The binder covers a patch of helices and loops on CcgAII, a protein from Enterobacterales, where nonpolar side chains lie alongside acidic ones. All structures and binding outcomes here are computed, not measured.

The target sequence is: METFDTDKFRSELDILSRKIMPGCGLVFELYQRRLSAAIDNFVAGLPEEQQTLAFELARQEFDYRSAEEITDEIRRDTENGYCCHGLDRNCCPLGCGDLDQY

The starting design, a 72-residue minibinder, is: NPASLANGKGVEKYISPSMSKKRLITILRIARQREIRLIRRVEKKPTKFAKLFLRQNRKAIALSEKYLKQLQ

Folding the sequences together gives this model.
């Protein structure tokens, strides 16, 4: 593949986003982490010469962050008293699961 | 999959008037904390997904407040 099809790539990422978003509740950080991992896997399957442009688009339009950036954010959040879902650690992240049960 | 609705879309399926007062208070407390972080994210970079999460989080706050008033 010699030419990067930006519109096709956006469509593929949109599909990934739609698959991942329902499982994340209202937690943006969980969505970003899961989508970024899926984007890593998807971009690894693209021709190497396209990968830089693909990551740049994902970062600008799909909130992509590298695994290292995500790890750094989690470490900073933990130091600041937040749980792994980006909430105050005194607010159990398991409470988000209660929204689905009656 | 009713439990896997898109984040923020169909928030009313997650927050119902039949929920207990205690559960609604917990949901509201969490949603208010999350809103603060979402506002900062949108201010830093207003992507369509950050805006979507903020909008749906505000719907969750509004529904929780509405149903708490009904329970008095």
């Amino acid at each position: 593949m010699e030419t990067f099809d930006t519109d096709k790539f956006r469509s593929e990422l949109d599909i990934l986003s739609r698959k991942i978003m329902p499982g994340c509740g209202l937690v943006f950080e969980l969505y970003q982490r899961r989508l970024s991992a899926a984007i890593d896997n998807f971009v690894a399957g693209l021709p190497e010469e396209q990968q830089t442009l693909a990551f740049e688009l994902a970062r600008q339009e799909f909130d992509y962050r590298s695994a290292e950036e995500i790890t750094d954010e989690i470490r900073r959040d933990t130091e600041n008293g937040y749980c792994c879902h980006g909430l105050d650690r005194n607010c159990c992240p398991l409470g988000c699961g209660d929204l689905d049960q009656y | 999959n009713p439990a896997s609705l898109a984040n923020g879309k169909g928030v009313e399926k997650y927050i119902s008037p039949s929920m207990s007062k205690k559960r609604l208070i917990t949901i509201l407390r969490i949603a208010r904390q999350r809103e603060i972080r979402l506002i900062r994210r949108v201010e830093k970079k207003p992507t369509k997904f950050a805006k979507l999460f903020l909008r749906q989080n505000r719907k969750a706050i509004a529904l929780s407040e509405k149903y708490l008033k009904q329970l008095q």

Each mutant is made from the best design so far and compared with it. Replacements are always in the binder.

If we introduce Y14->N and N57->V, should we expect the binder to improve? No, expect a decline, so the starting design stays. Y14 only grazes target P22, while N14 rests against target L99 and hydrogen bonds to D100. In helix 4, V57 meets target L26 more fully than N57 does. These apparent gains leave the decline unexplained.

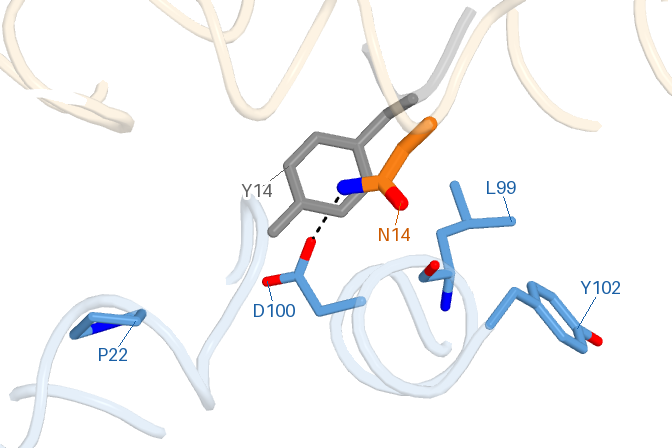
Y14->N near target P22, L99, D100 and Y102, with the old side chain gray, the new one orange and target residues blue. In every panel, a dashed line is a polar contact in that particular model; some don't hold up in repeat predictions, and the text doesn't count them.

Where does Q33->M with T47->I belong: stronger binder, weaker binder or no change? Much weaker, by prediction. In helix 3, methionine loses Q33's hydrogen bond to the backbone of target D88. In the following loop, isoleucine still touches target D63 but cannot hydrogen bond to it as T47 does. Either lost bond could matter.

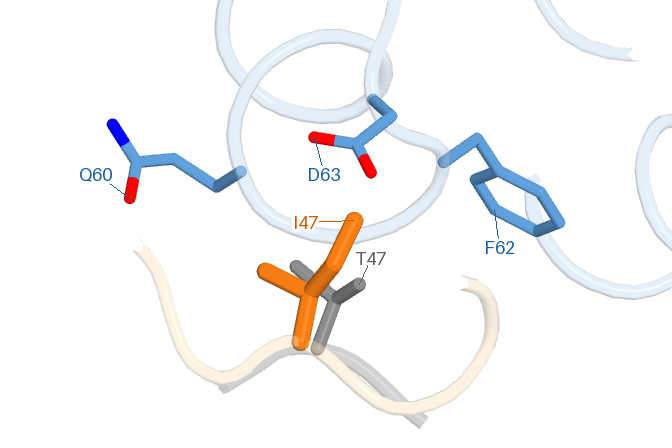
T47->I beside target Q60, F62 and D63.

Is it true that I30->T would impair recognition of the target? Not true; predicted recognition improves, and this mutant becomes the best design so far. I30, in helix 3, lies against target L87, whereas the smaller, more polar threonine only brushes target C92. The contacts offer no clear reason for the gain.

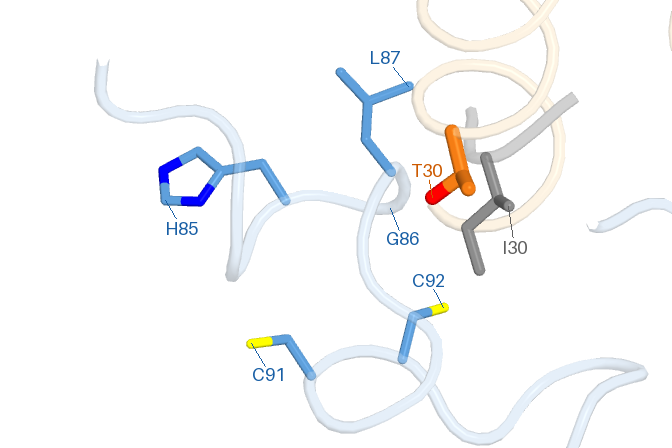
I30->T near target H85, G86, L87, C91 and C92.

Does A50->V do anything to binding? Yes, it strengthens predicted binding and is carried forward. A50, in helix 4, hardly reaches target F28 and D63. Valine settles against F28, and binder K45 gains a hydrogen bond to target Q60. The larger nonpolar side chain probably fills space beside the aromatic ring.

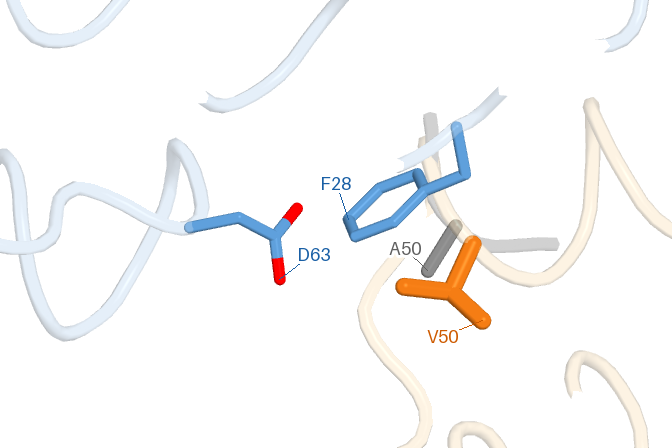
A50->V beside target F28 and D63.

Should we expect R37->S to improve the binder? No, expect a steep decline. From helix 3, R37 forms salt bridges with target E29, E73 and D77 and hydrogen bonds to the backbone of G86. Serine barely reaches E29, and the binder shifts. This acidic cluster seems to need arginine's length and positive charge.

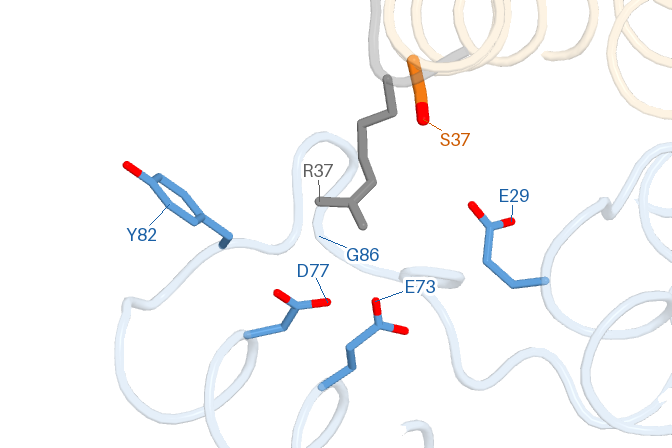
R37->S with target E29, E73, D77, Y82 and G86.

Would you sort S4->R with K48->V as stronger, weaker or unchanged? Unchanged in the prediction, and neither is kept. Position 4, in helix 1, has no lasting target contact with either side chain. Valine gives up only K48's faint contact with target D14, which suggests little is at stake here.

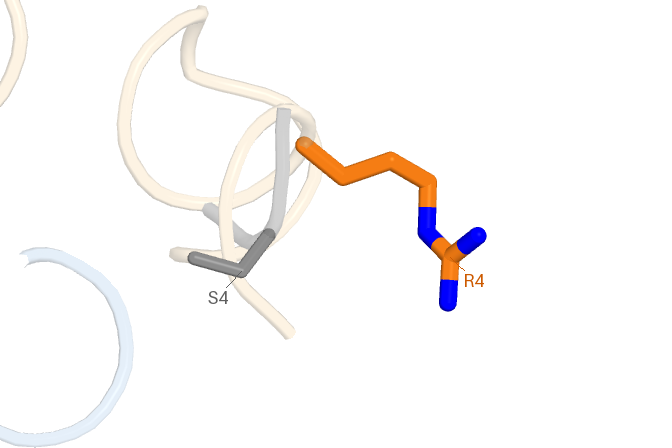
S4->R, with the old binder laid onto the new pose and no target residue near enough to draw.

Would R37->E impair recognition? Yes, predicted recognition suffers. Glutamate keeps none of arginine's salt bridges and finds no steady partner. The binder shifts, and its Q33 loses the hydrogen bond to target D88. A negative charge is probably unwelcome among the target's acids, although the decline is smaller than with serine.

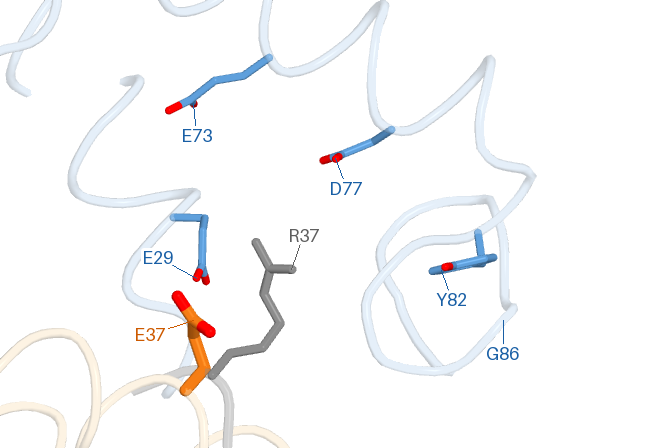
R37->E with target E29, E73, D77, Y82 and G86.

Does R37->F with L52->A affect binding at all? Yes, it greatly weakens predicted binding. Phenylalanine leans on target Y82 and H85 but cannot form arginine's salt bridges. In helix 4, alanine loses L52's contact with target M21, and the binder again shifts. The result fits the other R37 mutants, though L52->A may share the cost.

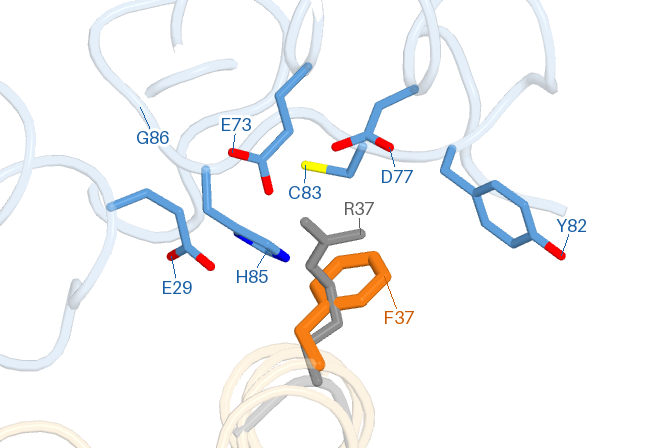
R37->F with target E29, E73, D77, Y82, H85 and G86.

If we introduce N7->D, should the binder improve? No, expect no meaningful change, so N7 stays. Neither side chain at this helix 1 position holds a contact with the target, so the added charge probably has little to act on.

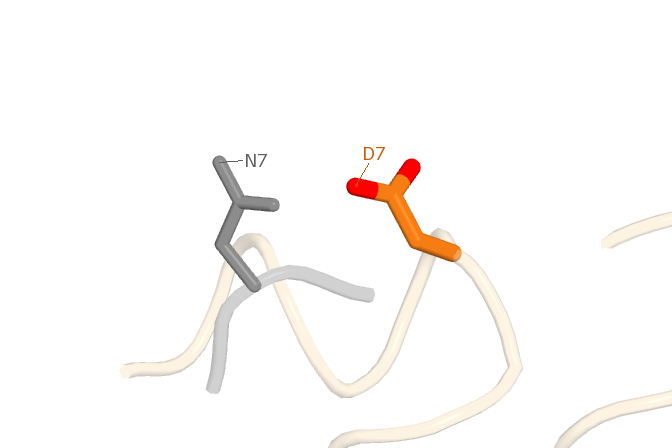
N7->D, with the old binder laid onto the new pose and no target residue within drawing range.

Which bin suits Y14->G with R23->N: stronger, weaker or no change? No change is predicted, and the pair is set aside. These positions, in helices 2 and 3, lack steady target contacts before and after, which may explain why losing such large side chains is tolerated.

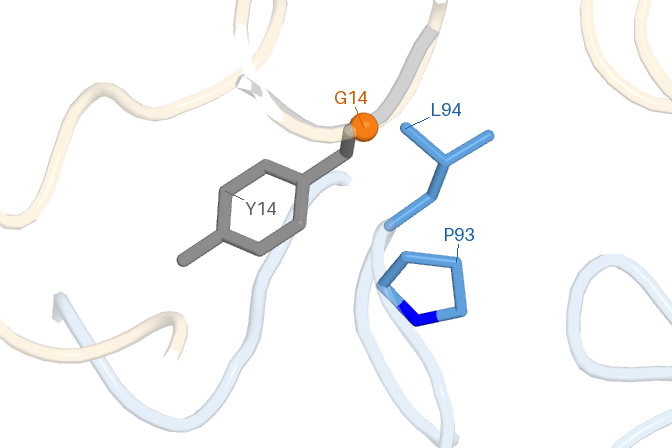
Y14->G near target P93 and L94, with the old binder laid onto the new pose.

Is it true that F53->Y would impair recognition? Not true; predicted recognition stays steady, and F53 remains. In helix 4, its ring nestles against target M21, L26, V27, F28 and Y31. Tyrosine keeps all these partners, so the shared aromatic ring appears to do the work, with no evident benefit from the hydroxyl.

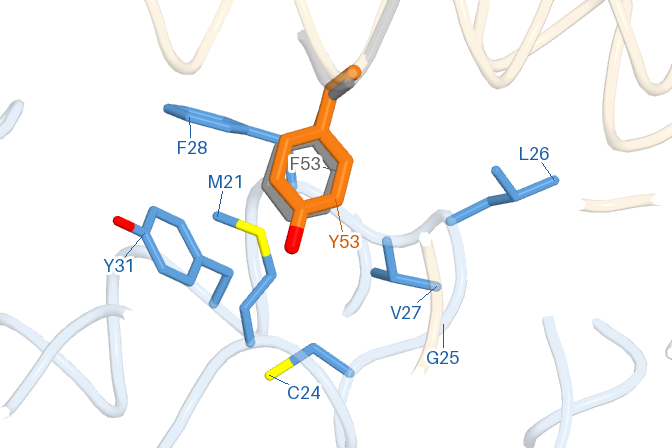
F53->Y among target M21, L26, V27, F28 and Y31.

Does L38->V do anything to binding? Yes, predicted binding weakens sharply. Both side chains reach from helix 3 to target F28, but in the mutant, binder K45 loses its contacts with target R59 and Q60. Valine is shorter and less suited to a helix, so it may seat the binder less well even while touching F28.

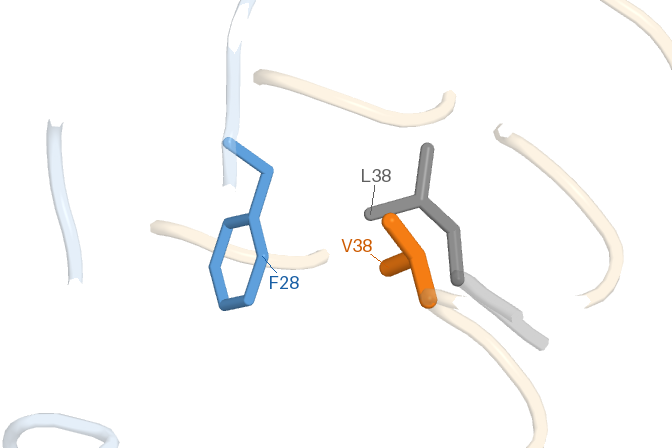
L38->V beside target F28, with the old binder laid onto the new pose.

Should we expect an improvement from A60->W? No, expect about the same, so A60 stays. In helix 4, alanine just skims target L26, while tryptophan lies against it. Binder L5 meanwhile loses contact with target M21. Adding nonpolar bulk here brings no apparent net gain.

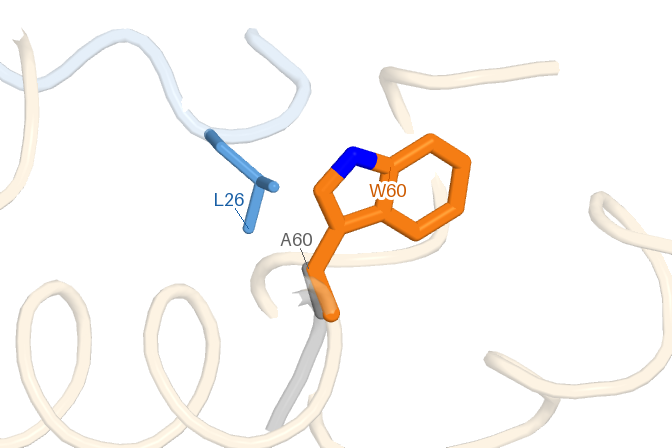
A60->W beside target L26.

Does K45->A belong with the stronger, weaker or unchanged binders? It is predicted to be unchanged and is not kept. From the loop, K45 hydrogen bonds to target Q60 and the backbone of R59, but also sits near the like charge of target R65. Alanine merely grazes target D63. Relief from repulsion may offset the lost bonds.

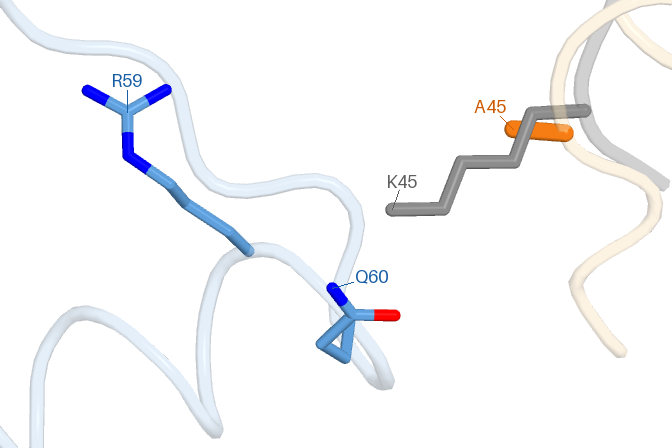
K45->A near target R59 and Q60.

Would P2->I with K48->N impair recognition? Yes, recognition is predicted to decline. In helix 1, isoleucine reaches target R18, where proline has no steady contact. Asparagine drops K48's light touch on target D14, and the binder shifts. The earlier mutant containing K48->V holds level, so losing lysine seems an incomplete explanation, and the cause remains unclear.

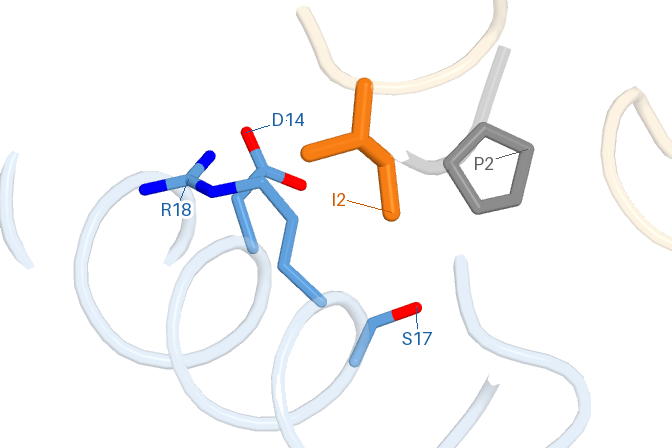
P2->I near target D14, S17 and R18, with the old binder laid onto the new pose.

Does A6->L with K45->L do anything to binding? Yes, it strengthens predicted binding, making this mutant the best design so far. Position 6 has no steady target contact either way. L45 rests on target Q60 without lysine's charge, while binder T47 gains contact with target E61 and binder N57 hydrogen bonds to the backbone of target L26. Uncharged bulk at position 45 may help, but neither replacement is tested alone.

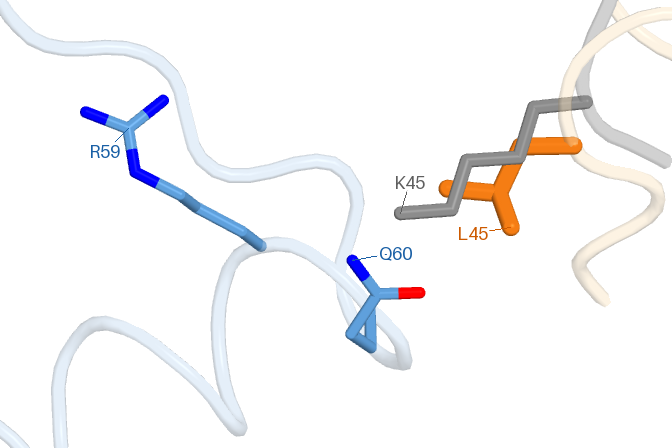
K45->L near target R59 and Q60.

If we introduce F53->Y with Q56->E, should the binder improve? No, expect little change, and neither is retained. Tyrosine again preserves phenylalanine's nonpolar contacts. Farther along helix 4, glutamate only skirts target L26, as glutamine does, so its charge probably matters little.

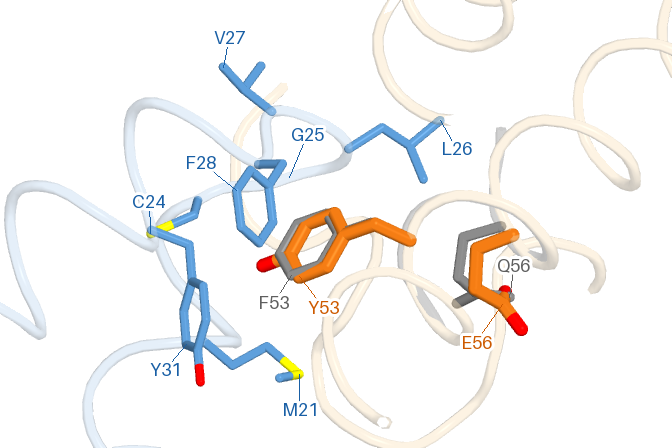
F53->Y and Q56->E near target M21, L26, V27, F28 and Y31.

Is N57->Y a stronger binder, a weaker one or no different? Much weaker, according to the prediction, and it is discarded. N57 fits against target L26 and hydrogen bonds to its backbone. With tyrosine, the binder cannot be placed reliably, so its new contacts are unknown. The ring may be too large for this spot.

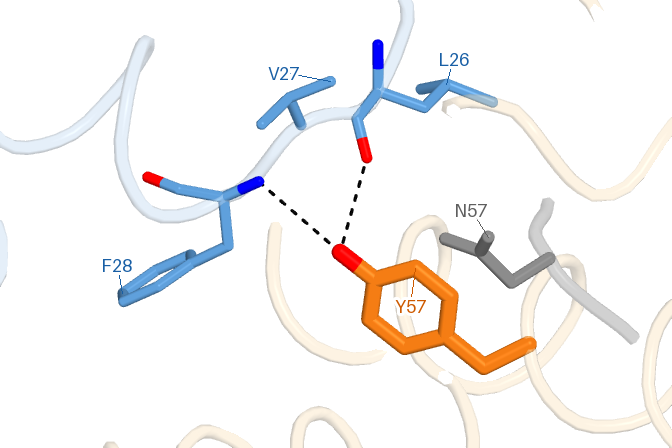
N57->Y near target L26, V27 and F28.

The best design overall carries A6->L, I30->T, K45->L and A50->V. It is predicted to bind far better than the start, with a confidently modelled interface.

Its sequence is: NPASLLNGKGVEKYISPSMSKKRLITILRTARQREIRLIRRVEKLPTKFVKLFLRQNRKAIALSEKYLKQLQ

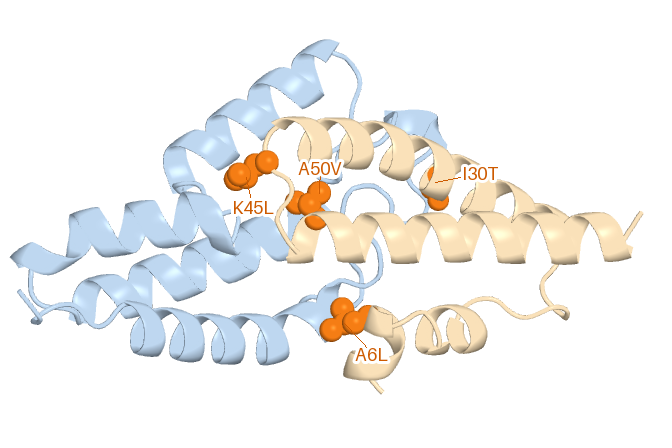
The whole final complex, with the target pale blue, the binder pale orange and side chains that differ from the start as orange spheres.

The predictions favor a binder whose helices 3 and 4 combine nonpolar packing with well-placed positive charge. Binder R37 serves the target's acidic E29, E73 and D77, supported by R41, which is never varied. Target F28 is best met by leucine at binder position 38 and valine at 50. An aromatic ring at 53, phenylalanine or tyrosine, covers the patch around target M21 and Y31, with binder F49 and L52 alongside.

Around that core, the favored design has T30, which now nestles against target L87, C91 and P93, and uncharged L45 against target Q60. Binder Q33, T47 and N57 supply hydrogen bonds to target D88, D63 and L26, though only N57 is tested alone. The predictions argue against serine, glutamate or probably an aromatic ring at binder position 37, valine at 38, tyrosine at 57, and making 33 and 47 nonpolar together.